Mutating a minibinder against HlyU

The target is the transcriptional activator HlyU from Spiribacter, possibly a single domain of it.

Target sequence: MIIRFLRSMMGRNGGGNPPAVVAETTYQGYTITATPSEDPGGWRVRGQISTTADGSAQSTTFVRADVYGSQEVAAEMTLAKARRLIDEQGSGLFQSPH

Starting binder sequence: SDLEEFAKALEEDEDEEPMSDDDLLLLGVILKMLIKEAPKMSKKDKKIIKKIIKKAKKVIERHKVSPSIKKELMERLEKLKKLVQ

The two are predicted to dock like this:
Amino acid sequence: MIIRFLRSMMGRNGGGNPPAVVAETTYQGYTITATPSEDPGGWRVRGQISTTADGSAQSTTFVRADVYGSQEVAAEMTLAKARRLIDEQGSGLFQSPH
Amino acid sequence: SDLEEFAKALEEDEDEEPMSDDDLLLLGVILKMLIKEAPKMSKKDKKIIKKIIKKAKKVIERHKVSPSIKKELMERLEKLKKLVQ
Repeated sequence: MIIRFLRSMMGRNGGGNPPAVVAETTYQGYTITATPSEDPGGWRVRGQISTTADGSAQSTTFVRADVYGSQEVAAEMTLAKARRLIDEQGSGLFQSPH
Repeated sequence: SDLEEFAKALEEDEDEEPMSDDDLLLLGVILKMLIKEAPKMSKKDKKIIKKIIKKAKKVIERHKVSPSIKKELMERLEKLKKLVQ
């Protein structure tokens, strides 16, 4: 399976570190921060989207049910899903839970 | 190997099961990681990557994929192809 392939290549089921920023990018003026959380079955998709558009800071956190064996895969999936959320909702993404 | 299992999973999509949006996103992530690792891979693994590229193109063409997602996936496939030639 592709997830097992990524686990073998990335190789880290390391100790219980607290959730950390694993990846960060900007997209269409938004900042996306990937902070996957460690669940018993692997790494859960979790991230934050923020902006300072219109002179005010706005931020939201999104969490998904998706779990991956690699922290790096989970982080990359977090960034990809955040970009799709921005494409779909724009600034409206701050008006509802995710 | 895990690469052979990935190639097999792409081939099984030929049973006309639709790919979800999440499946397409995961495919893109995997291609990005393969591009990163391709220079370090053996000749045997690179041969499998060539098969993966061919099968992935067929899967993308068979499914209704948004133009922007399709463009991104095809660009990553072409880049990977050059790295494993």

The structures and outcomes here all come from computation, and none is measured in an assay.

Trial 1. Would Met33→His with Leu34→Gly strengthen the binder's predicted grip on the target? Result: No, it weakens the predicted grip, and the starting sequence remains the working design. In the binder's second helix, Met33 rests against target Met10 and Val73, while Leu34 has no consistent partner. The variant cannot be placed on the target with confidence, so its contacts are unknown. Histidine may be too polar for that greasy spot, or glycine may loosen the helix.

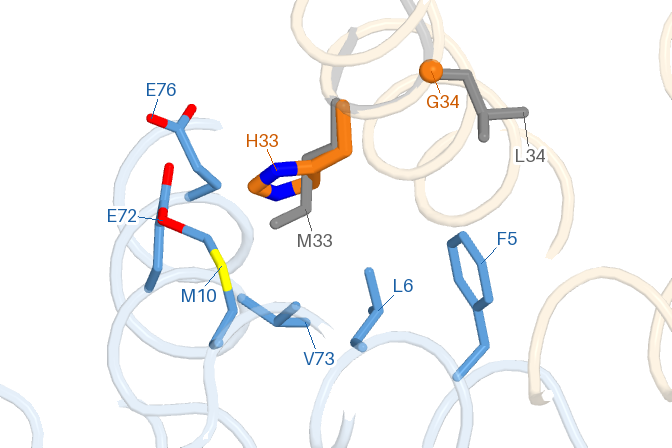
Met33→His and Leu34→Gly overlaid on the earlier design's position near target Met10 and Val73, with old side chains gray, new ones orange and target residues blue. Throughout, dashed lines are the polar contacts of just the one model drawn; the discussion ignores those that don't recur across predictions.

Trial 2. Would you expect Leu34→Met with Met41→Tyr to help the binder engage the target? Result: Yes, it is predicted to help, and both mutations enter the working design. Neither position 34, in the second helix, nor position 41, in the following loop, touches the target steadily before or after. Binder Leu25 gains a contact with target Arg84, but the contacts do not show how either mutation helps.

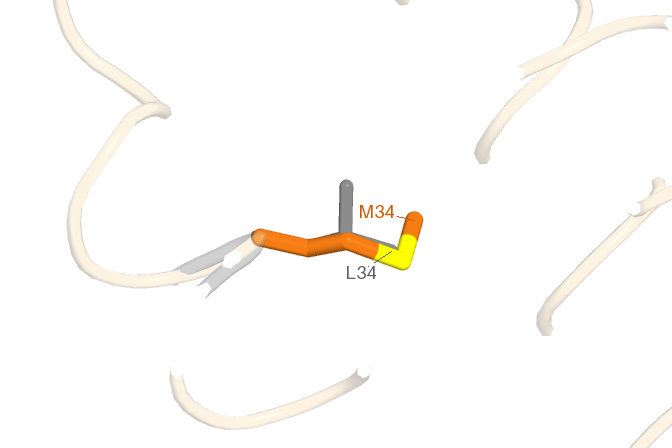
Leu34→Met, with the old binder overlaid on the new position and no target residue near enough to draw.

Trial 3. Does the variant with Ala9→Gly, Leu26→Lys and Ile30→Lys represent an improvement in predicted binding? Result: No; predicted binding is about the same, and the working design stands. Ala9, in the first helix, lies against target Met1 and Phe5, and glycine loses both. In the second helix, Leu26 meets target Leu6, Tyr68 and Met77, of which lysine keeps only Met77, and position 30 loses target Leu6. The binder shifts, its Met33 reaching target Glu72 and its Phe6 leaving target Phe5. The contacts do not explain why shedding so much nonpolar packing costs so little.

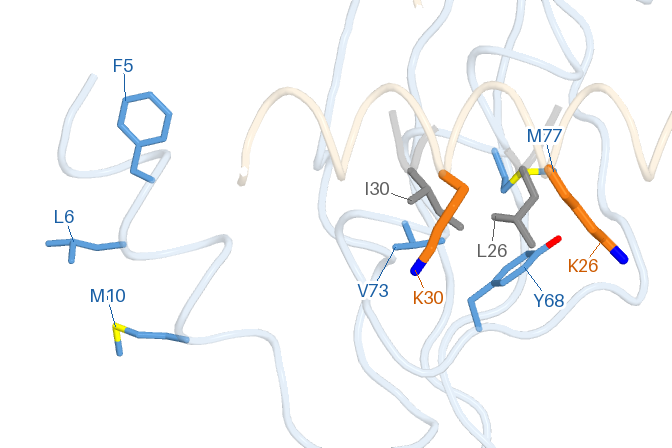
Leu26→Lys and Ile30→Lys, shown with target residues including Leu6, Tyr68 and Met77.

Trial 4. Would Asp21→Glu tighten the modelled hold on the target? Result: Yes, it strengthens predicted binding and is carried forward. Asp21, early in the second helix, only grazes target Arg84 in the working design. Glutamate, one carbon longer, forms a salt bridge with it, and that reach probably explains the gain despite the like charge of target Glu88 nearby. Elsewhere, binder Ser68 gains a hydrogen bond to Arg84 and binder Glu17 meets target Ile3. Binder Asp22 gives up its own bridge to Arg84, and binder Leu26 and Ile30 lose some packing.

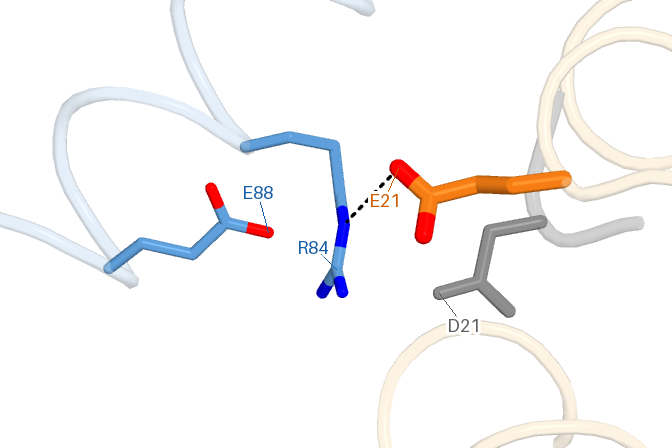
Asp21→Glu beside target Arg84 and Glu88.

Trial 5. Would you expect Leu27→Val with Val29→Asn to aid engagement? Result: No, it is predicted to hinder engagement greatly, and neither mutation is kept. Both sit in the second helix, where Leu27 just brushes target Leu6 and Val29 presses against target Glu76 and Met77. No reliable placement emerges for the variant. Putting a polar amide against methionine is a plausible cause, though both new residues also favor a helix less than those they replace.

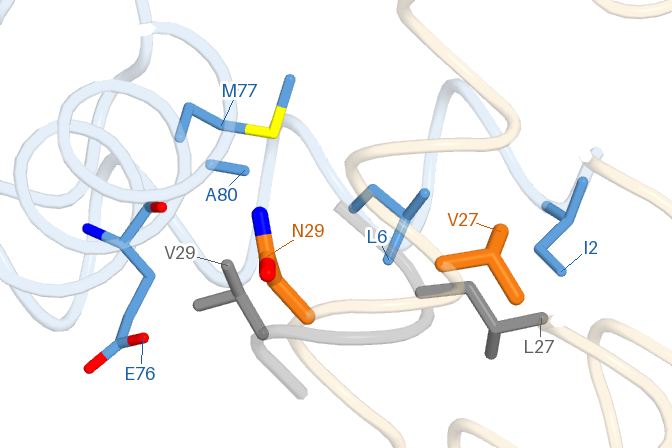
Val29→Asn and Leu27→Val, shown with target residues including Leu6, Glu76 and Met77.

Trial 6. Is the variant with Phe6→Val and Leu10→Ile an improvement in computed binding? Result: No; computed binding is neither clearly better nor worse, so the working design is unchanged. In the first helix, Phe6 touches target Phe5, and valine touches Phe5, Leu6 and Met9 as the binder shifts. Isoleucine keeps Leu10's contact with target Ile2. Among the losses are binder Glu5's salt bridge to target Arg12 and binder Leu26's contact with target Leu6. This patch seems to accept nonpolar side chains of different shapes.

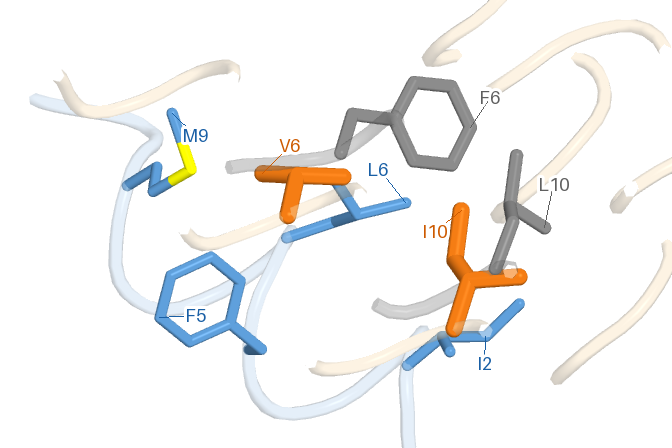
Phe6→Val and Leu10→Ile beside target Ile2, Phe5, Leu6 and Met9.

Trial 7. Would Met33→Ile, Lys36→Arg and Ser68→Asp together strengthen the predicted grip? Result: Yes, they strengthen predicted binding, and all three join the working design. In the second helix, position 33 trades contact with target Val73 for Glu72, while arginine preserves Lys36's salt bridge to Glu72. In the fourth helix, aspartate turns Ser68's hydrogen bond with target Arg84 into a salt bridge, though it lies near target Asp87. Binder Leu26 and Val29 gain target Tyr68 and Val73 respectively, while binder Glu5 and Glu17 lose contacts. Better charge pairing and packing may both contribute, but no single mutation can take the credit.

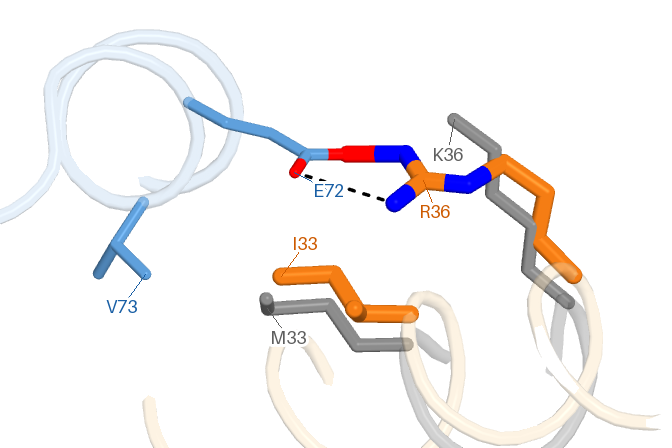
Met33→Ile and Lys36→Arg beside target Glu72 and Val73.

Trial 8. Would you expect Glu12→Val, Asp23→Ser and Ile69→Val to help the binder engage? Result: No, they are predicted to hinder engagement and are dropped. Glu12, in the first helix, leans on target Met1. Asp23, in the second, touches target Ile3 and forms a salt bridge with Arg7, and Ile69, in the fourth, lies against target Arg84. None of the smaller replacements holds a steady contact, and the binder shifts. Lost reach and the lost charge pair are likely reasons.

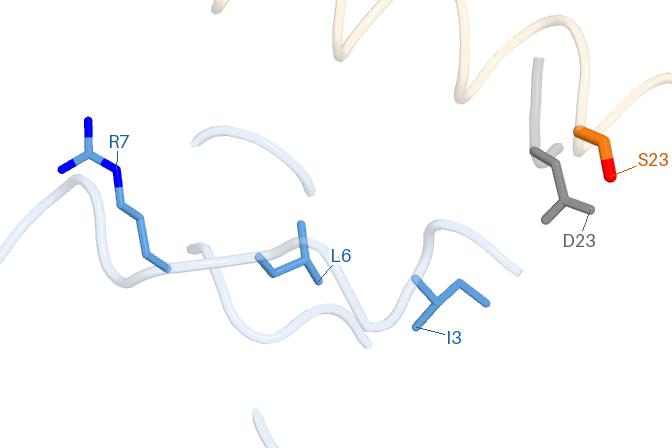
Asp23→Ser beside target Ile3, Leu6 and Arg7.

Trial 9. Does the variant with Glu5→Gln and Glu21→Pro improve predicted binding? Result: No, it is a predicted regression, and the working design stays. Glutamine keeps Glu5's contact with target Phe5, but proline loses Glu21's salt bridge to target Arg84 and finds no other partner. Binder Leu25 and Ile33 gain packing, while binder Val29 loses target Val73. The missing bridge is the likelier cause, in keeping with trial 4, although proline may also alter the backbone.

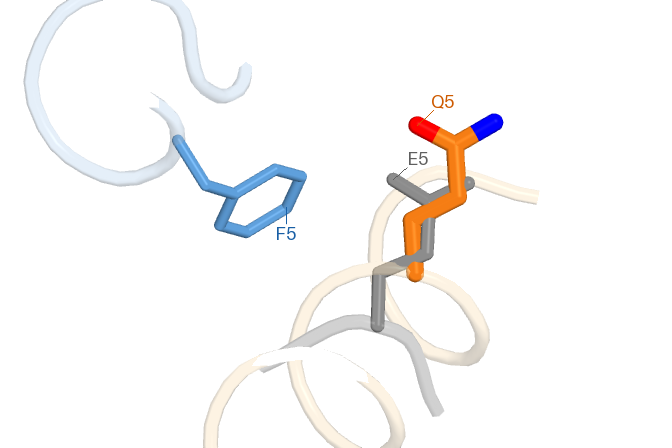
Glu5→Gln beside target Phe5.

Trial 10. Would Glu21→Lys with Lys32→Leu give a firmer modelled grip? Result: No, the modelled grip is far weaker, and both mutations are discarded. Lysine at 21 puts a positive charge where glutamate pairs with target Arg84, and it hardly reaches that residue. Lys32, in the second helix, both lies along target Glu76 and forms a salt bridge with it, whereas leucine makes only glancing contact. Losing both charge pairs probably outweighs the extra packing gained by binder Leu25 and Ile33.

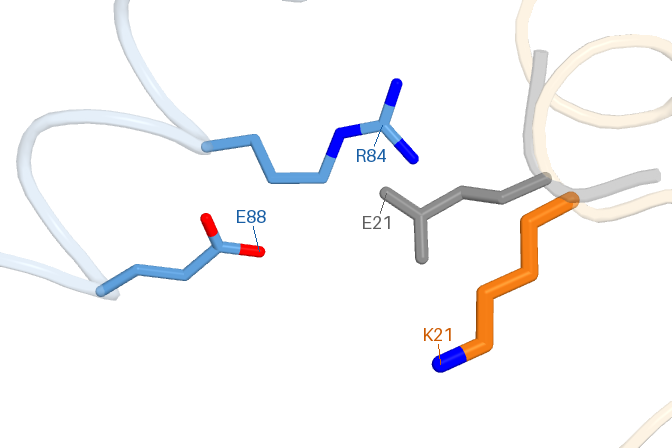
Glu21→Lys beside target Arg84 and Glu88.

Trial 11. Would you expect Glu5→Ser with Glu37→His to help engagement? Result: Yes, it is predicted to help, and the working design takes both. Serine still touches target Phe5. Glu37, in the second helix, has no steady partner, but histidine rests against target Glu72 and forms a hydrogen bond with it. Replacing an acid with a hydrogen-bond donor suits that acidic neighbor, though the serine may contribute too. Binder Asp2 also gains a hydrogen bond to the backbone of target Met10, and binder Leu25 and Ile33 gain target Ala80 and Val73 respectively.

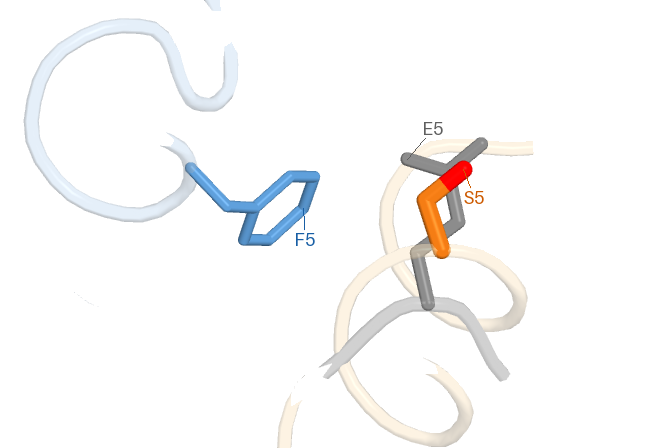
Glu5→Ser beside target Phe5.

Trial 12. Does the variant with Val65→Ile and Ser66→Lys represent an improvement in predicted binding? Result: No; predicted binding is essentially level, and neither is adopted. Both positions lie in the loop before the binder's fourth helix and make no lasting target contact in either version. The added bulk and charge apparently find nothing to act on.

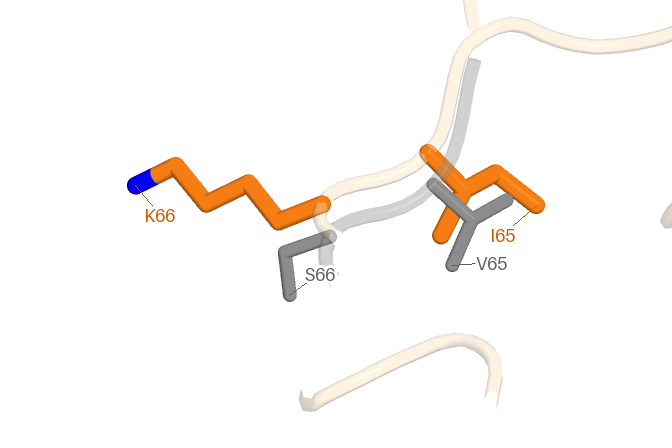
Val65→Ile and Ser66→Lys, with no target residue near enough to draw.

Trial 13. Would Asp15→Pro with Asp45→Glu strengthen the computed hold? Result: No, computed binding stays roughly where it was, and so does the working design. Position 15 is in the loop after the first helix, and position 45 is in the third helix. Neither has a steady target partner before or after, which may be why a stiffer loop residue and a longer acid matter little.

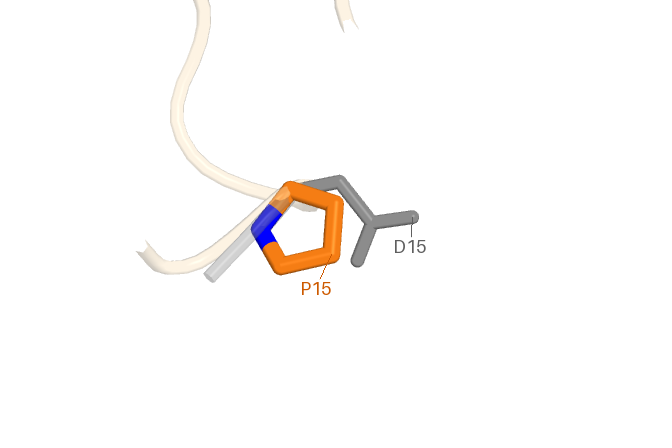
Asp15→Pro, with no target residue near enough to draw.

Trial 14. Would you expect Leu26→Met with Arg36→Gln to help the binder engage the target? Result: No, it is predicted to hinder engagement severely and is not kept. Leu26 now nestles among target Leu6, Arg7, Tyr68 and Met77, and methionine exchanges Arg7 for Met9 and Val73. Arg36 bridges to both target Glu72 and Glu76, which neutral glutamine scarcely touches. Binder Asp15 gains contacts with target Ile3, but the first helix loses several, including Asp2's hydrogen bond. Since methionine remains well packed, the lost salt bridges are the stronger suspect.

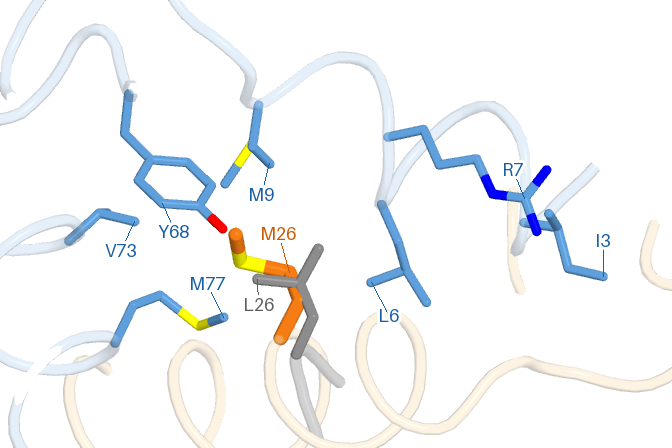
Leu26→Met among target residues including Leu6, Met9, Tyr68, Val73 and Met77.

Trial 15. Is the variant with Leu26→Pro and Ile30→Val an improvement in modelled binding? Result: No, it is a large predicted regression, and the working design holds. Proline touches only target Ile3 and Leu6, giving up Arg7, Tyr68 and Met77. Valine meets target Leu6 in place of Ile30's partners, Met9 and Val73. Binder Asp2 and Phe6 lose contacts as well. Because lysines at both positions are tolerated in trial 3, on an earlier design, proline distorting the helix is a better guess than lost packing alone.

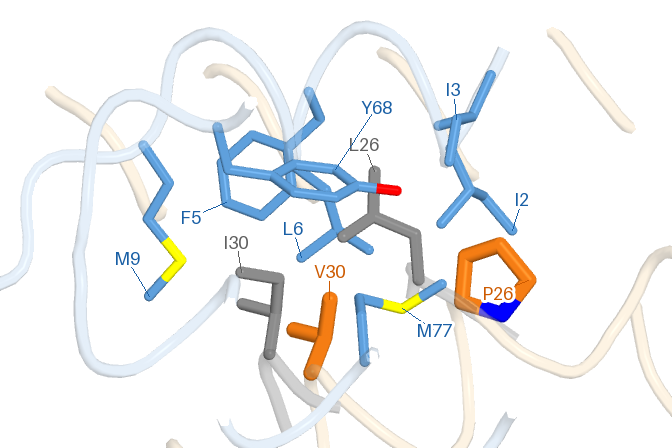
Leu26→Pro and Ile30→Val, shown with target residues including Ile3, Leu6, Met9, Tyr68 and Met77.

Trial 16. Would Glu61→Ala, Lys79→Glu and Lys82→Ala strengthen the predicted grip? Result: No, predicted binding hardly moves, and none is carried forward. Position 61 is in the third helix, and positions 79 and 82 are in the fourth. None contacts the target consistently in either form, so these charges seem to matter little at the interface.

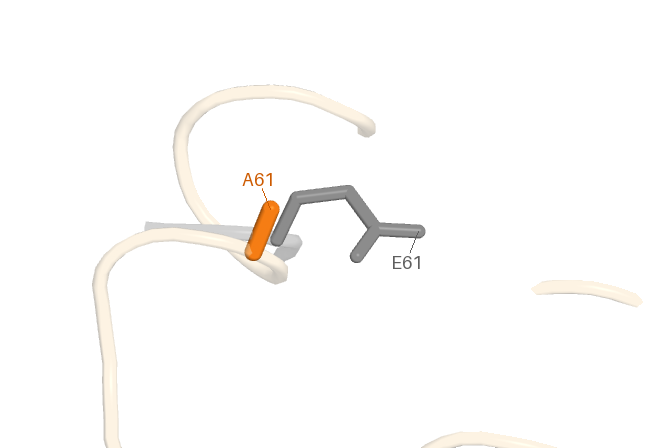
Glu61→Ala, with no target residue near enough to draw.

The best design overall is the one from trial 11, carrying Glu5→Ser, Asp21→Glu, Met33→Ile, Leu34→Met, Lys36→Arg, Glu37→His, Met41→Tyr and Ser68→Asp. It is predicted to bind far better than the start, with a confidently modelled interface.

Final binder sequence: SDLESFAKALEEDEDEEPMSEDDLLLLGVILKIMIRHAPKYSKKDKKIIKKIIKKAKKVIERHKVSPDIKKELMERLEKLKKLVQ

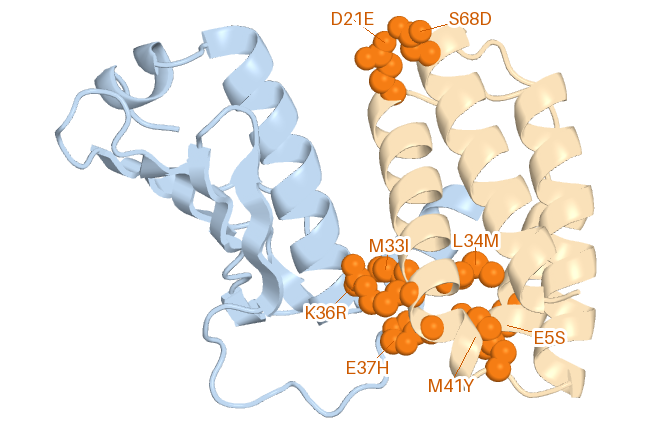
The whole final complex, with the target pale blue, the binder pale orange and side chains that differ from the start as orange spheres.

The predictions favor an intact second helix with a nonpolar middle and charged ends. Binder Leu25, Leu26, Val29, Ile30 and Ile33 cover a target surface that includes Leu6, Met9, Tyr68, Val73, Met77 and Ala80, although positions 26 and 30 show some tolerance. In the first helix, binder Phe6, Ala9 and Leu10 supply nonpolar packing around target Ile2 and Phe5, and Asp2 bonds to the backbone of target Met10.

Facing target Glu72 and Glu76, the predictions favor positive side chains at binder positions 32 and 36 and a hydrogen-bonding histidine at 37. Toward target Lys81 and Arg84 they favor acids: Asp22 bridges to both, and glutamate at 21 is the only mutation shown to help on its own, though its bridge is not among the final model's steady contacts.

The changes to avoid, each tested only alongside others, are removing or reversing those charges, putting proline or glycine in the second helix, placing asparagine at 29 or histidine at 33, and shortening the side chains at 12, 23 and 69. Mutations without target contacts mostly leave predicted binding unchanged, with the pair at 34 and 41 the unexplained exception.